Designing a minibinder for a YjbQ family protein

A site made of strands, flanked by helices and loops, poses a mixed chemical problem. Backbone groups need hydrogen-bond partners, nonpolar side chains favor shelter from water, and the charged residues among them are costly to bury. Here a 78-residue minibinder faces such a site on a bacterial YjbQ family protein.

The target sequence is: MGLLHLFIQHTSASLTINENADPDVRGDFERFFNHAVPENAPYYVHLDEGSDDMPAHLKSSLLGCSLTLPVSNGRLNLGTWQGIYLCEHRNHGGSRRLVLTLQGESA

The starting binder is: RKITYRVKANGVIAKLIIEDVEPGIFLLDVENDRSEESLDPFRIAELNLVIERDEDGNPYDVIAPAPQNPDYEVEEIQ

In silico complex, binder last:
């Protein structure tokens, strides 16, 4: 019985929980955030890292950088439709690093 | 120990590299793979991480994703 904590060590990628059954959810998710947080908005002044960088920072802050999930019987105790989303907000973000911390009583 | 997996599901291909650092602490590197004909640069990767007993009987270990979806493919590489 325990917890798994996930922390993504980046400012341009994020973590969330969403539906894992219908791949259209992931497509709609990406299209929504690209519409809500466009590249090259006139109020951005952080421009040195390419046009997708400032939007990625904003998307990352909106979605969050950590999750805490229940563990029982050695498994993540998620609902039937819940999947862990790693949201990549950069076109060329490279690899992304997470720190996973297991805490709780072992069986 | 350090294990690399290739995961493919629903048009998303990723490499997952899991490394033990200290008891109860793991590093997970996720590389969205564009070399395997994935054409979606903004693809949101689904992570279905599994916490199981390891080969030595430790009660919690982070292992490569075990899919809940039968179309989810996992292959240990390297």

Every structure and binding outcome here is computed, and none is measured. Each trial modifies the best design so far and is compared with it. All substitutions are in the binder.

Binder Leu28 pairs its backbone with target Leu98 and rests against Leu98 and Leu100, while binder Tyr60 touches target Gly74 and Leu102. Is L28F/Y60I a predicted upgrade or downgrade? A downgrade, so the starting design stays. The variant cannot be placed reliably on the target. Phenylalanine may crowd the paired strands, or isoleucine may lack the tyrosine's reach, but the two effects cannot be separated.

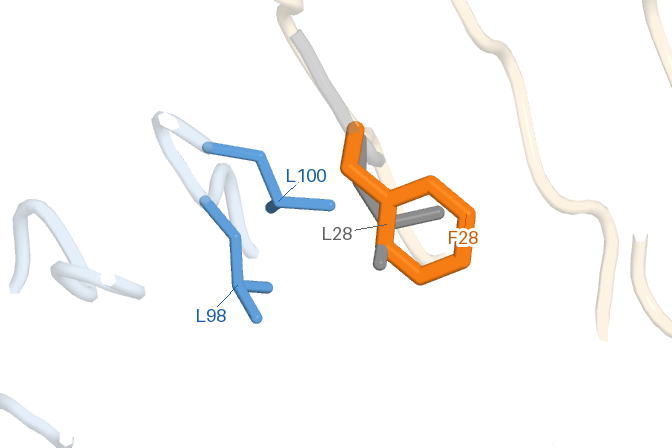
L28F beside target Leu98 and Leu100, with the old side chain gray, the new one orange and target residues blue. Dashes in these pictures mark polar contacts in a single prediction; the text goes by what most predictions agree on, which may be fewer bonds.

Binder Ile44 lies against target Glu30, Tyr85 and Cys87, and binder Ile51 against target Leu76 and Leu102. Does predicted binding go down after I44E/I51S? Yes, it goes down, and no dependable bound arrangement emerges. Both substitutions make a nonpolar contact residue polar, and one may put like charges together at target Glu30. Either could be responsible.

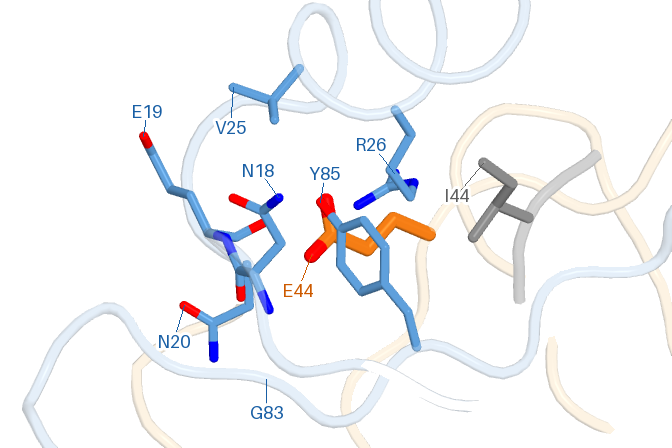
I44E, laid onto the earlier design's pose, with target residues including Asn20, Arg26 and Tyr85.

Binder Leu49 grazes target Leu6, Leu76 and Ile84, and binder Glu52, on the same strand, just reaches target Gly74. Does L49K/E52I bring a predicted gain of affinity? No, affinity is about unchanged, and the pair is not kept. Lys49 finds no lasting partner and Ile52 brushes target Leu100. The binder shifts, bringing its Val62 against target Leu76. Marginal contacts probably leave little to lose.

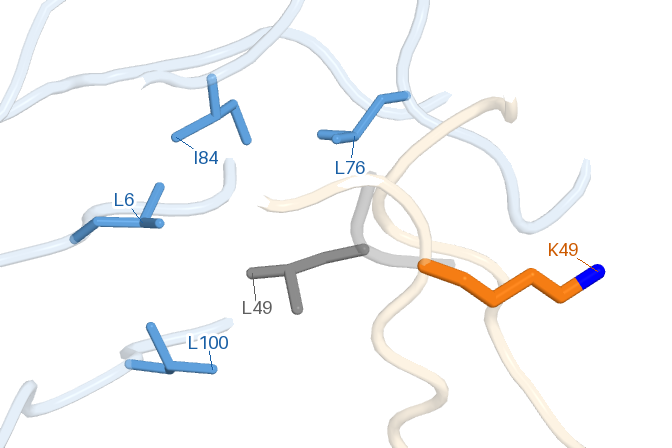
L49K with target Leu6, Leu76, Ile84 and Leu100.

Asn32, on the binder's third strand, makes no consistent contact with the target. Does predicted binding survive N32F intact? Yes, and it improves greatly, making this the best design so far. The ring lies against target Leu86 and Glu88. As the binder shifts, its Ile51 gains a backbone hydrogen bond to target Gly74 and its Ile63 meets target Leu100. Phenylalanine probably covers nonpolar surface that the small amide leaves open.

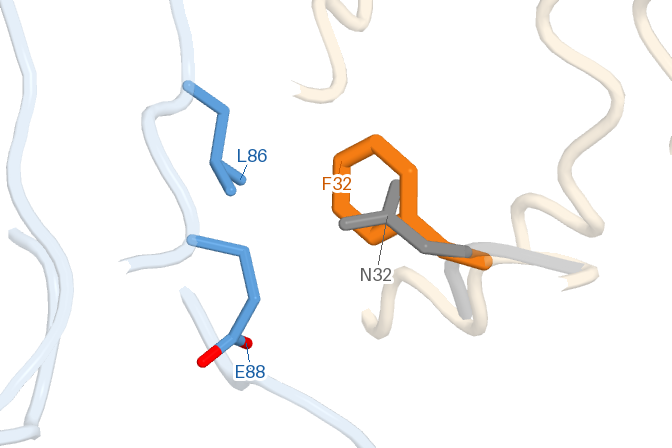
N32F with target Leu86 and Glu88.

Pro41, in a binder loop, sits against Glu30 on a target helix. Could P41I boost binding? No, binding is predicted to stay level, so proline remains. Isoleucine only skims Glu30, which suggests that this contact contributes little.

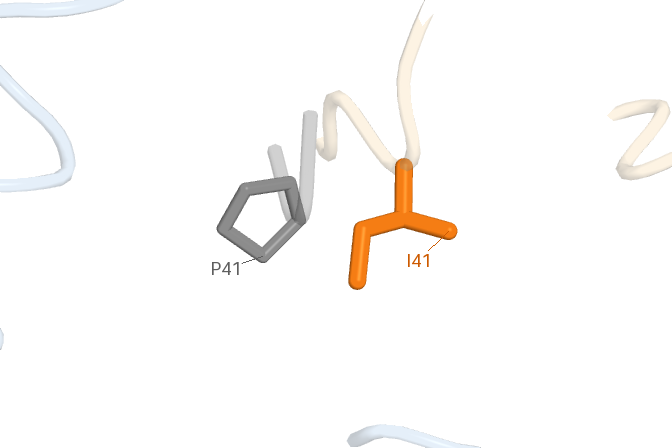
P41I, with the old binder laid onto the new pose and no target residue near enough to draw.

Glu46, on the binder's fourth strand, touches target Asn20 and hydrogen-bonds to it. How does the E46Q variant bind compared with the best design so far? It is predicted to bind about equally well and is set aside. Glutamine still touches Asn20 but hydrogen-bonds to target Arg26 instead, apparently an even exchange.

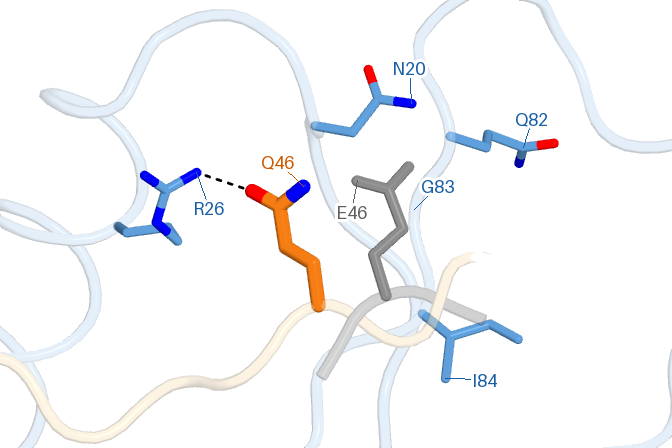
E46Q with target residues including Asn20 and Arg26.

Binder Phe26 meets target Leu100 through both packing and a backbone hydrogen bond. Is F26R an upgrade or a downgrade? A predicted downgrade. The binder adopts a different pose, in which Arg26 pairs its backbone with target Leu86. A charged side chain probably suits the original leucine-rich patch poorly.

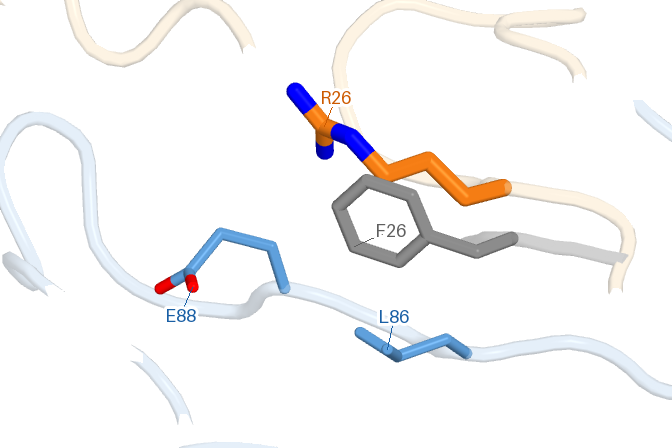
F26R with target Leu86 and Glu88, the old binder laid onto the new pose.

Gly24, in a binder loop, forms a backbone hydrogen bond with target Leu102. Does modelled binding fall after G24M? Yes, it falls. The binder again sits differently, with Met24 touching target Glu30, Glu88 and Asn91 and bonding to the Glu88 backbone. The original loop may need glycine's small size or backbone freedom, and the new contacts do not appear to compensate.

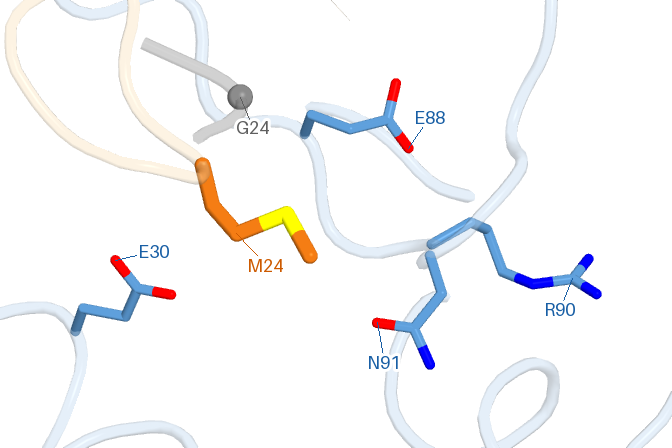
G24M with target Glu30, Glu88, Arg90 and Asn91, the old binder laid onto the new pose.

Binder Asp29 forms a salt bridge with target Arg97. Is D29L a gain-of-affinity substitution? No, computed affinity is much the same, and aspartate stays. Leucine leans on Arg97, while binder Asn10 and Ile44 pick up target Pro23 and Phe29, respectively. The added packing may offset the lost charge pair.

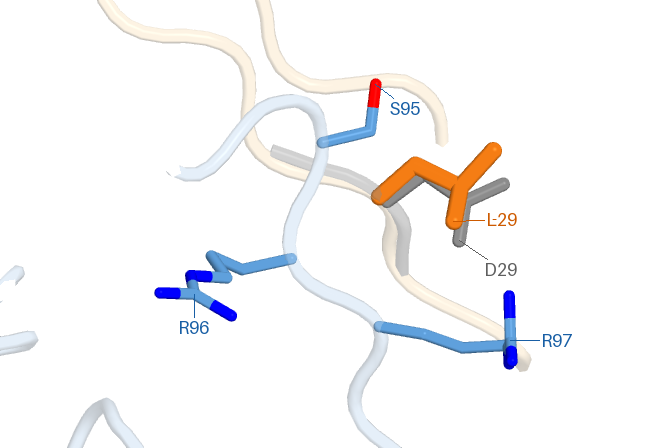
D29L with target Ser95, Arg96 and Arg97.

Binder Phe32 covers target Leu86 and Glu88. Does predicted binding survive F32D intact? No, it weakens sharply, and the binder has no reliable placement. Aspartate removes the ring and would bring a negative charge near Glu88. Since asparagine also fares far worse than phenylalanine here, the loss of nonpolar cover is a likely cause, perhaps compounded by repulsion.

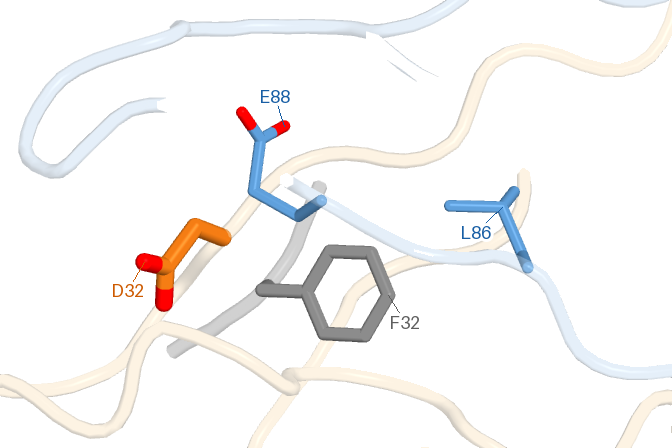
F32D with target Leu86 and Glu88.

Binder Leu49 now lightly brushes target Leu4 and Leu76. Could L49R strengthen binding? No, it is predicted to reduce it. In a different pose, Arg49 forms a salt bridge with target Glu88 and hydrogen bonds to the backbones of Gly94 and Arg96, but lies near the positive charge of Arg96. That repulsion may contribute. Lysine is tolerated here alongside E52I, however, so charge alone is an incomplete explanation.

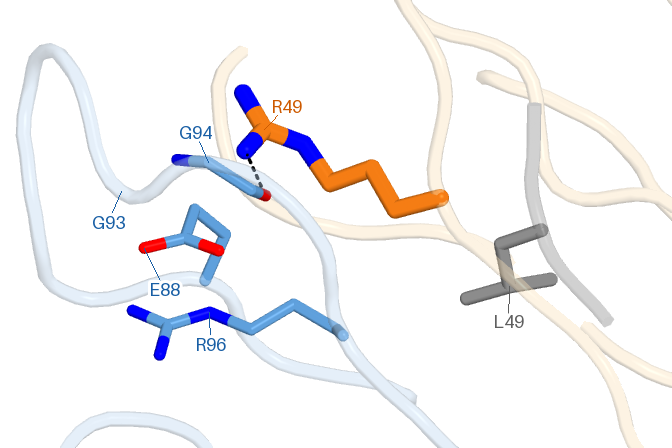
L49R with target Glu88, Gly93, Gly94 and Arg96, the old binder laid onto the new pose.

Binder Leu27 lies across target Arg97 and Val99. How does the L27E variant compare with the best design so far? Its expected binding is about the same, so leucine stays. Glutamate keeps touching Arg97 and adds a salt bridge to it, but gives up Val99. The gain and loss plausibly cancel.

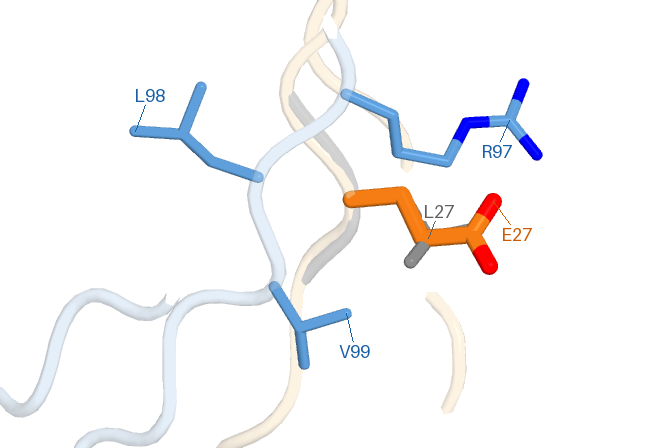
L27E with target Arg97, Leu98 and Val99.

Binder Arg43 makes only glancing contact with target Leu86, Cys87 and Glu88. Is R43V a predicted upgrade or downgrade? Neither; it is a sideways move and is not carried forward. Valine settles against target Arg26 and Tyr85, while binder Ile51 loses its backbone bond to target Gly74, which may erase any benefit.

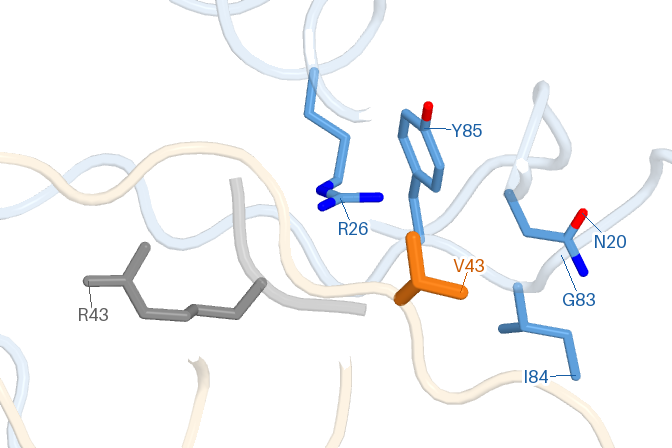
R43V with target residues including Arg26 and Tyr85, the old binder laid onto the new pose.

Asp40, in a binder loop, forms a salt bridge with target Arg26, and binder Ala45 scarcely reaches target Ile84 and Leu86. Does predicted binding drop after D40E/A45L? No, it rises instead, and both substitutions join N32F in the best design so far. Glu40 loses the salt bridge and only grazes target Asn34 and Asn91. Binder Leu45 pairs its backbone with target Leu86, and binder Ile44 gains target Phe29. Better seating of the fourth strand may explain the gain, but neither substitution can be credited alone, and alanine makes the same backbone bond in the starting design.

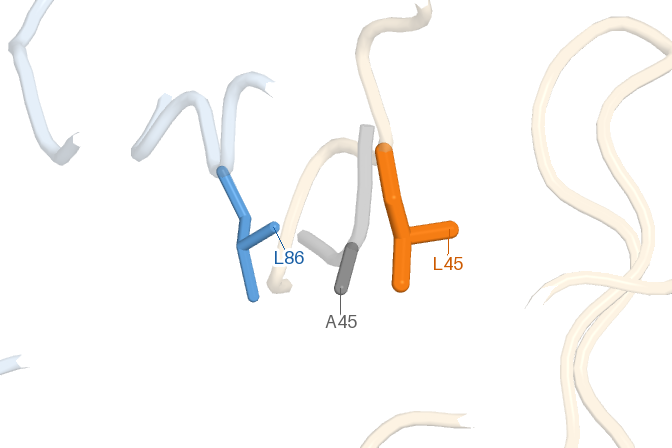
A45L with target Leu86.

Asp61, on the binder's sixth strand, touches target Leu102 and hydrogen-bonds to Ser106. Is D61P a gain-of-affinity substitution? Yes, predicted affinity improves, and this becomes the best design so far. Proline rests on target Leu100. Binder Val30, Pro59 and Gln68 gain contacts with target Ser95, Leu102 and Asn20, respectively, while binder Phe26 and Ile63 stop packing against Leu100 and binder Glu46 leaves target Gly83. A compact nonpolar ring probably suits these leucines better than a carboxylate does, though the wider rearrangement may also count.

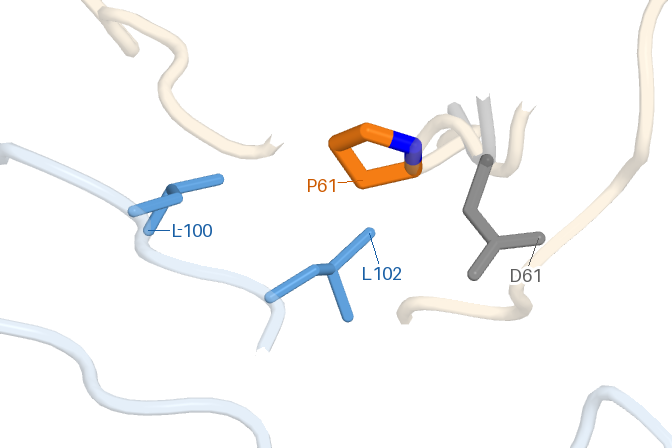
D61P with target Leu100 and Leu102, the old binder laid onto the new pose.

Binder Phe26 now touches target Leu102 while bonding to the Leu100 backbone, and binder Ile44 sits among target Arg26, Phe29, Glu30 and Tyr85. Does modelled binding survive F26W/I44W? Yes, intact but no better, so the pair is dropped. Trp26 keeps its predecessor's contacts and adds packing against Leu100. Trp44 trades Glu30 for target Leu63 and Cys87. Among other changes, binder Arg34 loses its hydrogen bond to the backbone of target Arg90. Both sites seem to have room for larger rings, without a net reward.

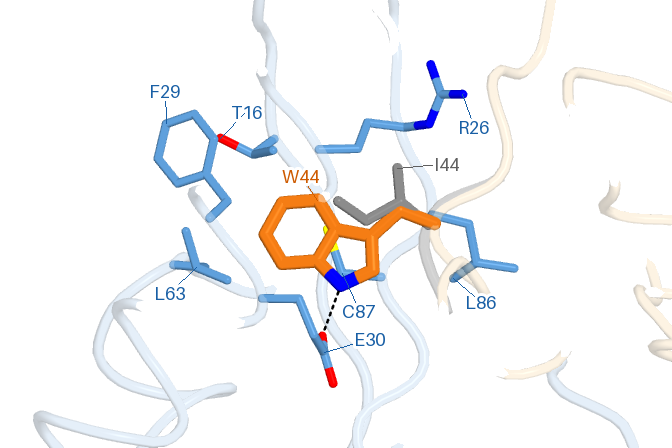
I44W with target residues including Arg26, Phe29, Leu63 and Cys87.

Binder Leu27 touches target Arg97 and Val99, while binder Ile51 meets target Val71, Gly74 and Leu102 and bonds to the Gly74 backbone. Could L27F/I51F boost binding? No, it is predicted to stay level, and neither substitution is kept. Both rings preserve the old contacts, and Phe51 also reaches target Leu4 and Leu76. Binder Phe26 and Asp29 add some packing, but binder Arg34 loses its bond to target Arg90 and binder Ile44 its packing against target Glu30, perhaps balancing the gains.

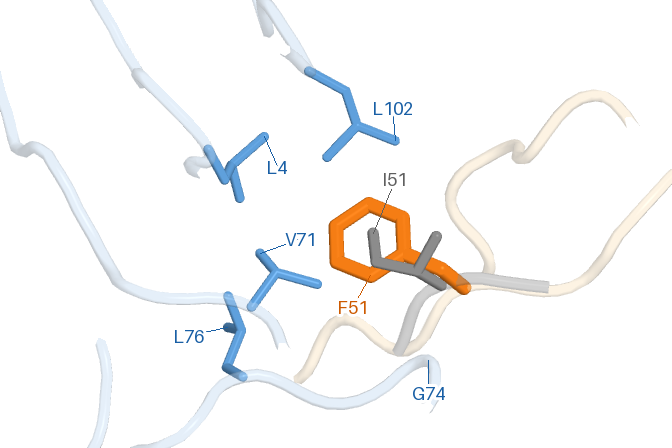
I51F with target Leu4, Val71, Gly74, Leu76 and Leu102.

Gln68, in a binder loop, lies against target Asn20 and Trp81. How does the Q68F variant bind by comparison? It is predicted to match the best design so far, so glutamine stays. The ring adds target Ala21 and Thr80 to those contacts, while binder Arg34 again loses its bond to target Arg90. Extra coverage of these loops seems to offer little overall.

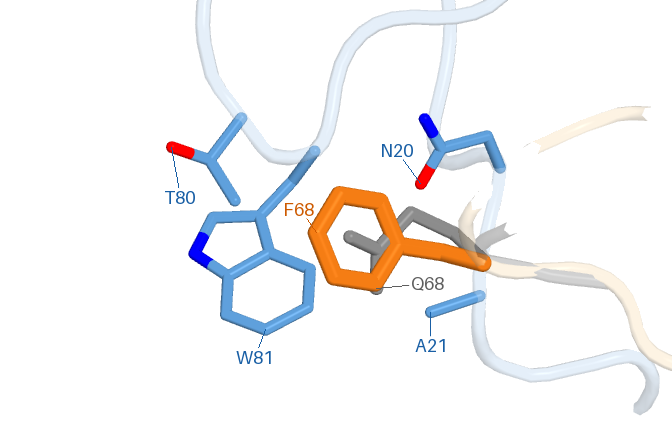
Q68F with target Asn20, Ala21, Thr80 and Trp81.

Binder Val30 touches target Leu86 and uses its backbone to bond with Ser95 and Arg96. Binder Arg34 hydrogen-bonds to the backbones of target Arg90 and Asn91. Is V30I/R34D a predicted upgrade or downgrade? Neither; it is a sideways move and is not adopted. Ile30 reproduces the valine's contacts, whereas Asp34 only skims target Asn91 and His92. Binder Arg43 takes over the bonds to Arg90 and Asn91, which probably cushions the loss.

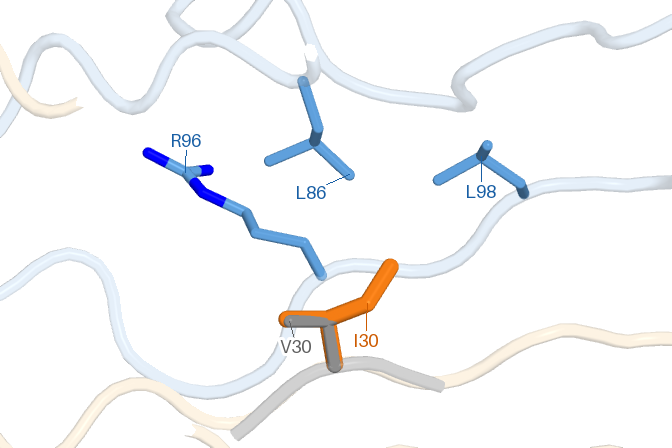
V30I with target Leu86, Arg96 and Leu98.

The best design overall carries N32F/D40E/A45L/D61P and is predicted to bind far better than the start, with a confidently modelled interface.

Its sequence is: RKITYRVKANGVIAKLIIEDVEPGIFLLDVEFDRSEESLEPFRILELNLVIERDEDGNPYPVIAPAPQNPDYEVEEIQ

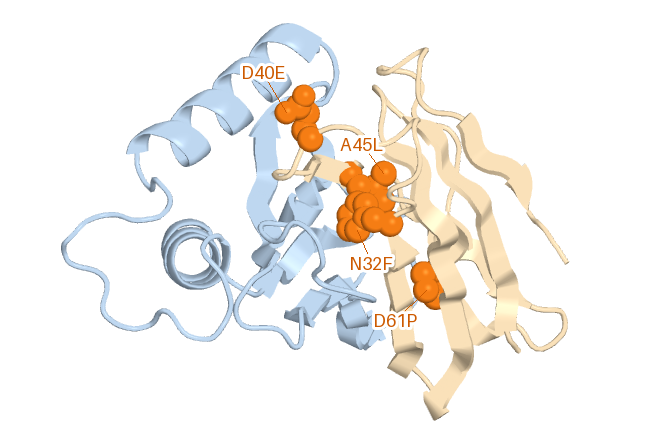
The whole final complex, with the target pale blue, the binder pale orange and side chains that differ from the start as orange spheres.

The predictions favor a binder that pairs its backbone with two target strands. Binder positions 24, 26, 28 and 30 follow target Leu102, Leu100, Leu98 and Arg96, while positions 43, 45 and 47 follow target Glu88, Leu86 and Ile84. On that frame, the clearest preference is for phenylalanine at 32, over target Leu86 and Glu88. Proline at 61 is favored beside target Leu100, and binder Glu40 and Leu45 are favored as a pair. Nonpolar side chains suit binder positions 26, 44 and 51, although larger rings bring no net gain in the combinations tried. Binder Phe42 also lies against the target's helices, but its preferences are untested.

The predictions tolerate the alternatives tried at binder positions 27, 29, 41, 43, 46 and 68, and an added salt bridge or contact does not by itself mean tighter modelled binding. They argue against aspartate or asparagine at 32, arginine at 26 or 49, methionine in place of Gly24, and the pairs L28F/Y60I and I44E/I51S. Above all, they favor keeping the strands paired and the target's leucines under nonpolar cover.